# An antibody Fv against the C2 domain of rat PI3K-C2γ

Target, the C2 domain of rat phosphatidylinositol 3-kinase C2 domain-containing subunit gamma: HSPDKSPQVQLLMTYEDTKLTILVKHLKNIHLPDGSAPSAHVEIYLLPHPSEVRRKKTKCVPKCTDPTYNEIVVYDDVSGLQGHVLMLIVKSKTVFVGAVNIQLCSVPLNEEKWYPLGNSII

Starting Fv: VH: EVQLVESGGGLVQPGGSLRLSCAASGFTLDNTIINWVRQAPGKGLEWVGQIFSSNFLGTTHYAESVKGRFTISRDDSKNSLYLQMNSLKTEDTAVYYCARESLLTPDDFYWGQGTTVTVSS VL: DIVMTQTPLSLSVTPGQPASISCKSSQSLLGSDGTNDLNWVLQKPGQSPQRLIYEASNRDSGVPDRFSGSGSGTDFTLKISRVEAEDVGVYYCMQDYYLWTFGQGTKLEIK

The two are predicted to dock like this:
Amino acid sequence: HSPDKSPQVQLLMTYEDTKLTILVKHLKNIHLPDGSAPSAHVEIYLLPHPSEVRRKKTKCVPKCTDPTYNEIVVYDDVSGLQGHVLMLIVKSKTVFVGAVNIQLCSVPLNEEKWYPLGNSII
Amino acid sequence: EVQLVESGGGLVQPGGSLRLSCAASGFTLDNTIINWVRQAPGKGLEWVGQIFSSNFLGTTHYAESVKGRFTISRDDSKNSLYLQMNSLKTEDTAVYYCARESLLTPDDFYWGQGTTVTVSS
Amino acid sequence: DIVMTQTPLSLSVTPGQPASISCKSSQSLLGSDGTNDLNWVLQKPGQSPQRLIYEASNRDSGVPDRFSGSGSGTDFTLKISRVEAEDVGVYYCMQDYYLWTFGQGTKLEIK
């Protein structure tokens, strides 16, 4: 008997012309190492990129294991999806909560999808 | 226990080349960004470039002053980074540091001890 | 590039007295999570740089509590409540919101 307790992030991605739009919708089942509810935000990287190399950050939702963000992150000048990695890192202040690497060429565009968060960025 | 040790500095003529190394110990290069920073004699700190961990495809970025002349690379099997400097100019004379930042924990930040590059005829 | 401007560039302080260094960025360093990607770095004479403050106000491990950082957005301040002889050196603000840029540095000396 195994409860569905895997931490996950829900994204919707669209790509039109050279513009990649990422809707960061929800996290679920996220916890601090001690098992308590984190006050989580999401850091996003898309690399390589010709000019937008900094991480983008969502708001923080305090003390919630299943927070909702519904935030849009936009990358301009993305000349195709091949060879790009999208990384999301979930943190509570300075504490790592979970992460996922997504190869953009494998993403189901225009479709909401849950991605499992791992214990490391590998 | 965590250390970054730069090496490979020396005297070189303008137009020459030099390769610096940054050896990491006490941590692996996974989930890190390594930055190169230089300091000309009597001057402030100047960022030179960076390299991301392999899970970001080893992506590099460079300051405009060195773009096209300097190349940062990594060898994960040796837990080391390299700064290849070509077409050196007298204004590249500086102490070169590598500095580590963690993608996971912002309080995990370390500077090396530096290696000196002198570009002079 | 994000331009970082420090004032003053030089500061001479009597031991035991406070010191204050200002840093302004050409664009906001405030993230949506409410943190600022602003660091303070000290380089003591003959030494490599070391970070004192990250995220504008968090002291690194081993940094004395007489050092404090404050500010948000584009305006930041480092304060030393009581300057000691070991505090001499050059203080840099540095942003890591984007590709790193440093302020010009503020040289702190003891009178």

The site has a hydrophobic patch of strand residues, including Y45, L47, M87 and I89, and a basic loop carrying R54, R55, K56, K57 and K59. In the starting design, heavy-chain CDRs H2 and H3 cover the patch, while light-chain CDRs L1 and L3 follow the loop.

Numbering is sequential along each chain, and residues with no chain label belong to the target. All structures and outcomes here are computed, so each verdict on binding is a prediction drawn from a modelled interface. Each mutant is built on the running best and compared with it.

## CDR-L1 and the heavy-chain loops

Mutant 1 combines light-chain S32R and D33N, and it comes out far ahead of the start in the prediction. The serine's hydrogen bond to the K57 backbone gives way to an arginine that lies against T58 and forms a salt bridge with E71. The asparagine gives up the aspartate's salt bridge to K57, gains a hydrogen bond to H41 and keeps the backbone pairing with T58. Reaching the acidic E71 is a plausible benefit, but neither edit is tested alone. Both are carried forward.

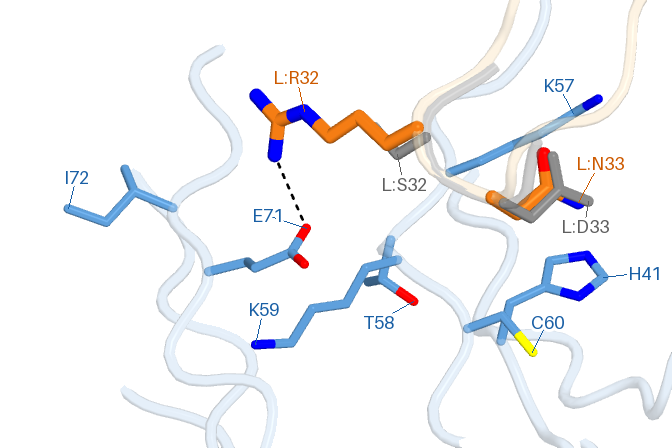
Light-chain S32R and D33N, with old side chains in gray, new ones in orange, and target residues including H41, K57, T58 and E71 in blue. Throughout, dashed lines are the polar contacts of just the one model drawn; some don't hold up in repeat predictions, and the text doesn't count them.

Mutant 2, light-chain N33D with Y98S, finishes about level with the running best and is set aside. The aspartate regains the K57 salt bridge and still hydrogen-bonds to H41. In CDR-L3, the tyrosine's contact with V53 and its hydrogen bond to the S51 backbone disappear, leaving a serine that only grazes R54. Both edits may be neutral, or their effects may cancel.

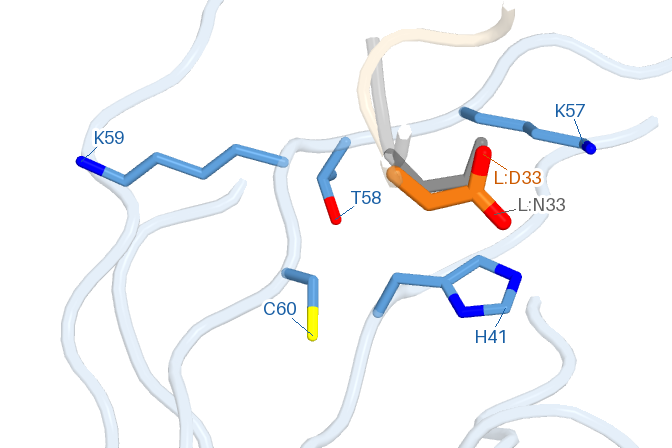
Light-chain N33D beside target H41, K57, T58 and K59.

With heavy-chain N55I and L103E, mutant 3 falls far behind in the prediction. The original asparagine only skirts M87, N101 and the target's C-terminus, whereas the leucine rests on Y45 and hydrogen-bonds to K91 through its backbone. The mutant cannot be placed reliably on the target, so its contacts are unknown. Burying a carboxylate in a hydrophobic patch is a likely cost, although the isoleucine may contribute.

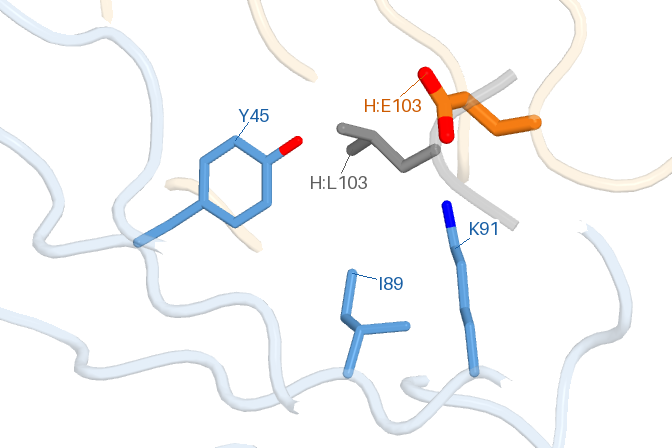
Heavy-chain L103E, overlaid on the running best's pose, with target Y45, I89 and K91.

Light-chain T35D, the only edit in mutant 4, leaves the prediction essentially unchanged and is not kept. The threonine hydrogen-bonds to K57, while the aspartate hardly reaches it. An acid near a lysine does not guarantee a salt bridge, and this lysine already has a partner in light-chain D37.

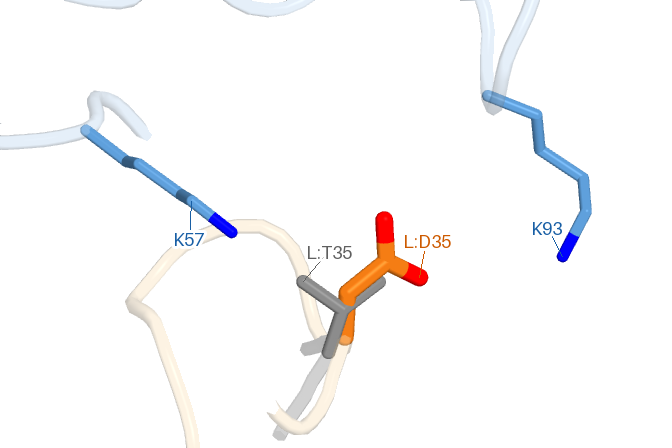
Light-chain T35D with target K57 and K93.

Mutant 5 pairs heavy-chain F56A with light-chain R32S and comes out roughly even, so the running best stands. The alanine keeps the phenylalanine's contact with M87 but loses L47, and the serine cannot bridge to E71. Meanwhile, heavy-chain L57 picks up target H84 and heavy-chain L103 picks up target I89, which may compensate. The tie cautions against crediting the E71 salt bridge alone for the gain in mutant 1.

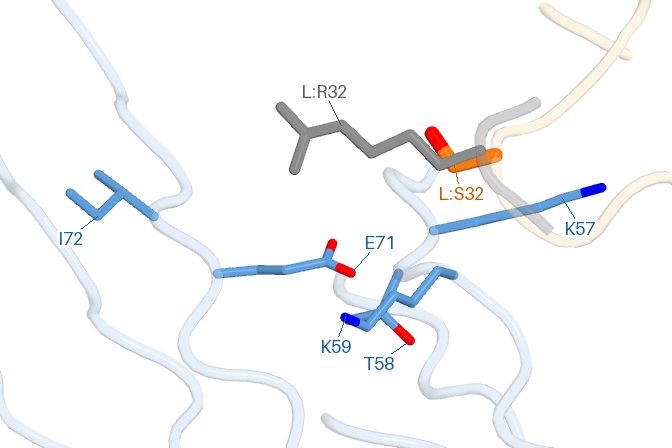
Light-chain R32S near target K57, T58, K59 and E71.

## CDR-H2 at target Y45 and L47

Heavy-chain F52M and light-chain N33L put mutant 6 far behind in the prediction. In the running best, the phenylalanine sits against Y45 and L47, and the asparagine hydrogen-bonds to H41 and the T58 backbone. No dependable model of the mutant complex emerges. Losing either the aromatic ring or the polar amide could be responsible, and this pair cannot separate them.

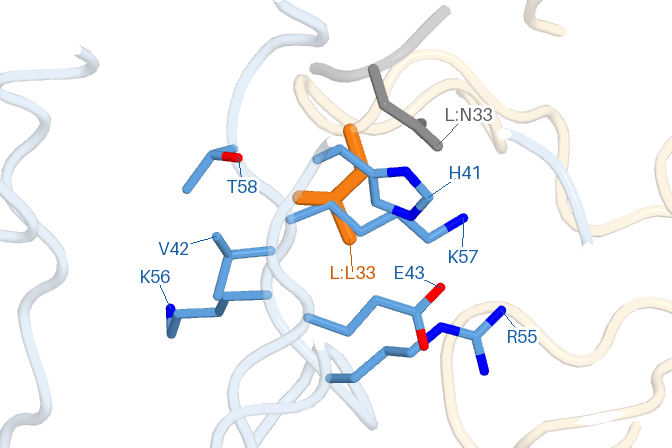
Light-chain N33L, overlaid on the running best's pose, with target residues including H41, K57 and T58.

Mutant 7, heavy-chain F52S with T59G, also trails by a wide margin. The serine makes no lasting contact where the ring meets Y45 and L47. The threonine's packing against L47 and P48 shrinks to a faint touch between glycine and P48. Shortening both side chains probably leaves this side of the hydrophobic patch poorly covered.

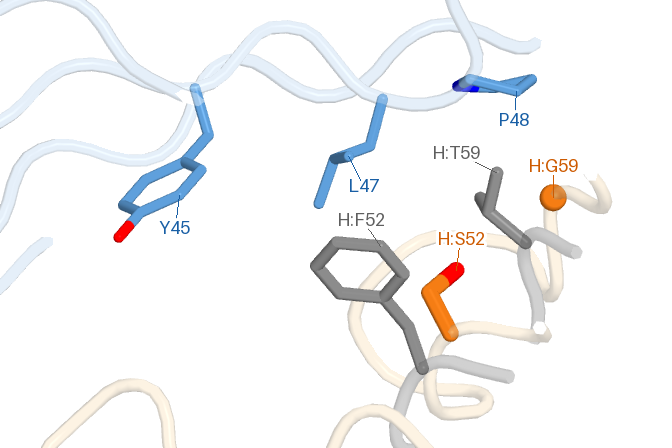
Heavy-chain F52S and T59G with target Y45, L47 and P48.

Mutant 8 carries heavy-chain F52W alone and is predicted to be on a par with the running best, which stays. Tryptophan covers both Y45 and L47, as phenylalanine does. The larger ring appears to be tolerated, even though heavy-chain T59 loses target L47 and CDR-H1 loses its contacts with target I122.

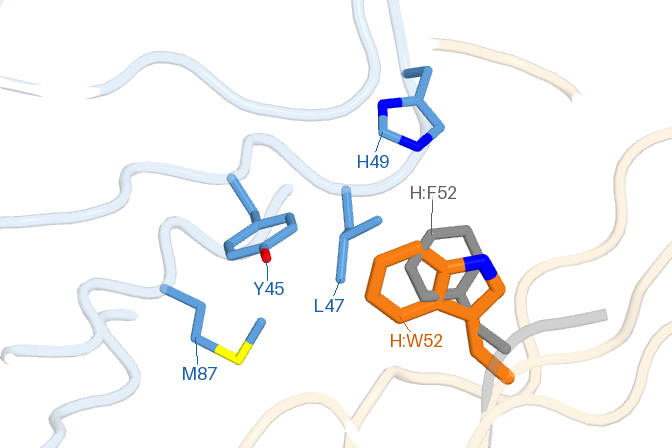
Heavy-chain F52W among target Y45, L47, H49 and M87.

Heavy-chain F52M by itself, in mutant 9, comes out far behind in the prediction. Methionine holds on to L47 but loses Y45. The other contacts that disappear are also lost with tryptophan, so the likeliest explanation is that Y45 needs an aromatic partner here, which a flexible hydrophobic chain cannot replace. This edit could also be enough to account for mutant 6, leaving the effect of light-chain N33L unresolved.

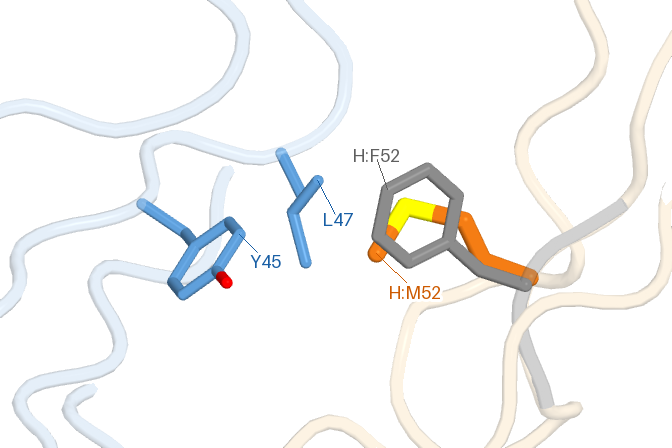
Heavy-chain F52M with target Y45 and L47.

## CDR-L3 and the basic loop

In mutant 10, light-chain Y98G comes out ahead in the prediction. The tyrosine touches V53 and hydrogen-bonds to the S51 backbone, whereas glycine only brushes E52, V53 and R54. These contacts do not explain the gain. Removing the ring, or freeing the backbone, may let CDR-L3 settle more comfortably against the target loop. If serine shares that benefit, it could have masked a cost of light-chain N33D in mutant 2. The glycine is carried forward.

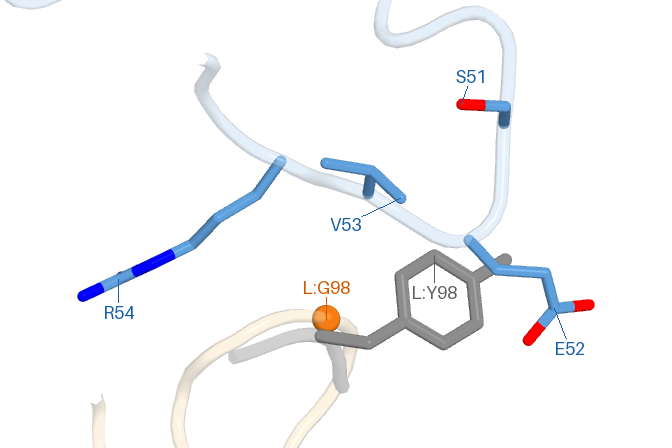
Light-chain Y98G alongside target S51, E52, V53 and R54.

Mutant 11 brings together light-chain D37E and Y97D and lands far behind the new running best. The glutamate keeps the salt bridges to R55 and K57. The new aspartate forms a salt bridge with R54, but the tyrosine's packing against V53 and backbone pairing with R54 are gone. Target R54 also loses its salt bridges to heavy-chain E101 and light-chain D96, along with a backbone hydrogen bond involving the latter. The added acid may disrupt an arginine that is already well paired, though the longer glutamate could also shift the loop.

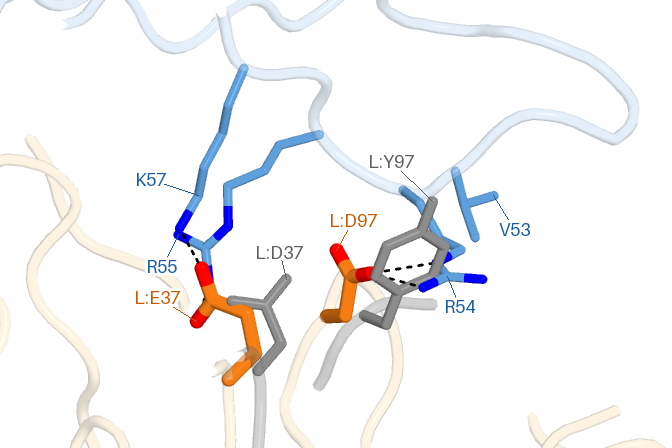
Light-chain D37E and Y97D with target V53, R54, R55 and K57.

## The CDR1 loops and CDR-H3

Heavy-chain D107L and light-chain G31Q move mutant 12 ahead in the prediction. The aspartate has no consistent target partner, while the leucine rests against T94. The glycine scarcely reaches K57, while the glutamine lies along K56 and K57 and hydrogen-bonds to the backbone of R55 and K57. Elsewhere, heavy-chain T105 gains a hydrogen bond to the target T94 backbone, and light-chain N33 loses its bond to target H41. Both edits plausibly fill unused space, so neither takes sole credit, and both join the running best.

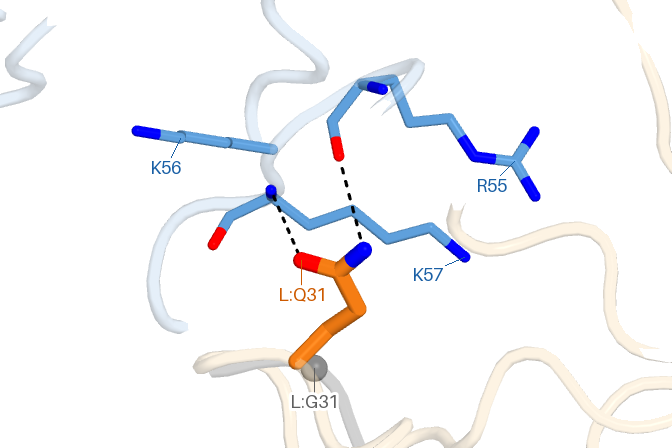
Light-chain G31Q beside target R55, K56 and K57.

Mutant 13, heavy-chain I33Y with light-chain N33E, comes out behind in the prediction. The tyrosine leans on R54, which the isoleucine only skims, and the glutamate adds a K57 salt bridge to the asparagine's contacts. However, heavy-chain F52 loses target Y45 and H49, and heavy-chain T105 loses its bond to target T94. The loss at Y45 echoes mutant 9 and may outweigh the local gains, but it cannot be assigned to either edit.

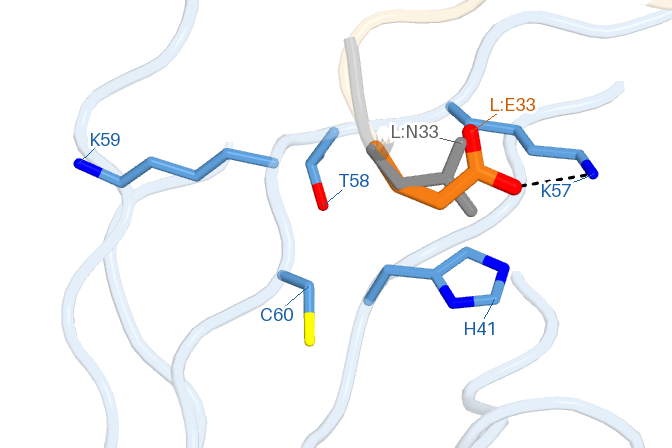
Light-chain N33E with target H41, K57, T58 and K59.

For mutant 14, heavy-chain L103M with light-chain L38F, the prediction is a near tie, and neither edit is kept. Methionine reproduces the leucine's contacts with Y45, M87 and I89 and its backbone hydrogen bond to K91. Light-chain position 38 has no stable contact with the target before or after. Taken with mutant 3, this suggests that heavy-chain position 103 accepts some change in shape while it remains hydrophobic.

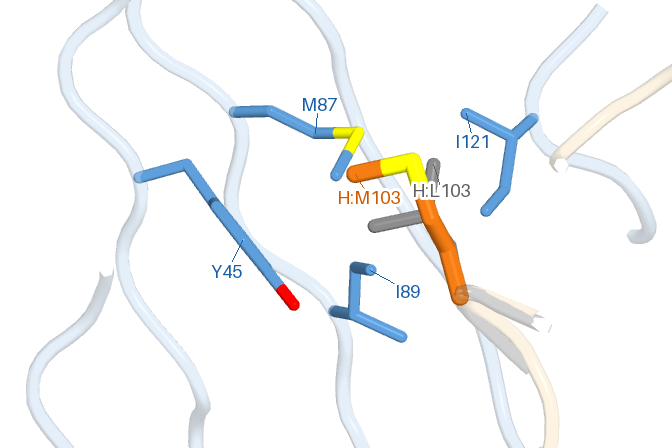
Heavy-chain L103M among target Y45, M87, I89 and I121.

## The whole interface

The best design overall is mutant 12, which carries heavy-chain D107L and light-chain G31Q, S32R, D33N and Y98G. It comes out far ahead of the start in the prediction, and its interface is modelled with confidence.

Final Fv: VH: EVQLVESGGGLVQPGGSLRLSCAASGFTLDNTIINWVRQAPGKGLEWVGQIFSSNFLGTTHYAESVKGRFTISRDDSKNSLYLQMNSLKTEDTAVYYCARESLLTPLDFYWGQGTTVTVSS VL: DIVMTQTPLSLSVTPGQPASISCKSSQSLLQRNGTNDLNWVLQKPGQSPQRLIYEASNRDSGVPDRFSGSGSGTDFTLKISRVEAEDVGVYYCMQDYGLWTFGQGTKLEIK

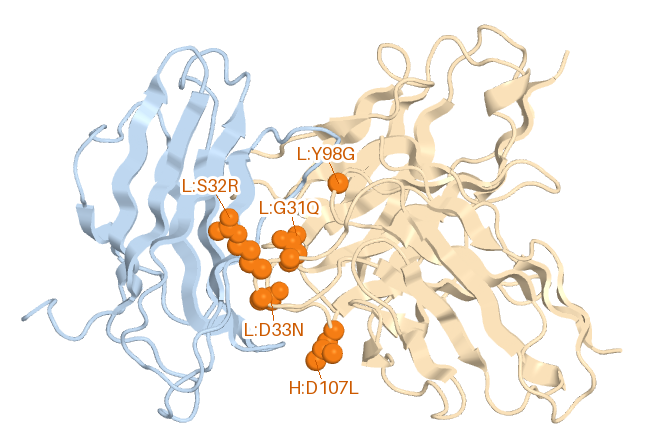
The whole final complex, with the target in pale blue, the binder in pale orange and the side chains that differ from the start as orange spheres.

On the hydrophobic patch, the predictions favor an aromatic ring, phenylalanine or tryptophan, at heavy-chain position 52 against target Y45 and L47. Leucine or methionine suits heavy-chain position 103 against target Y45, M87 and I89.

Along the basic loop, they favor preserving the salt bridges that heavy-chain E101 and light-chain D37, E55 and D96 make with target R54, R55 and K57. Glycine is preferred to tyrosine at light-chain position 98, next to the retained light-chain Y97. Light-chain Q31, R32 and N33 supply hydrogen bonds to the target backbone, and heavy-chain L107 adds packing against target T94, although the support for these residues comes from paired edits.

The clearest thing to avoid is losing the ring at heavy-chain position 52. Mutants with a new acid at heavy-chain position 103 or light-chain position 97, or glutamate at light-chain position 33, also fall behind, each alongside a second edit. Basic as this site is, no mutant that adds an acid comes out ahead, and the predictions favor keeping Y45 covered and the existing partners of R54 in place.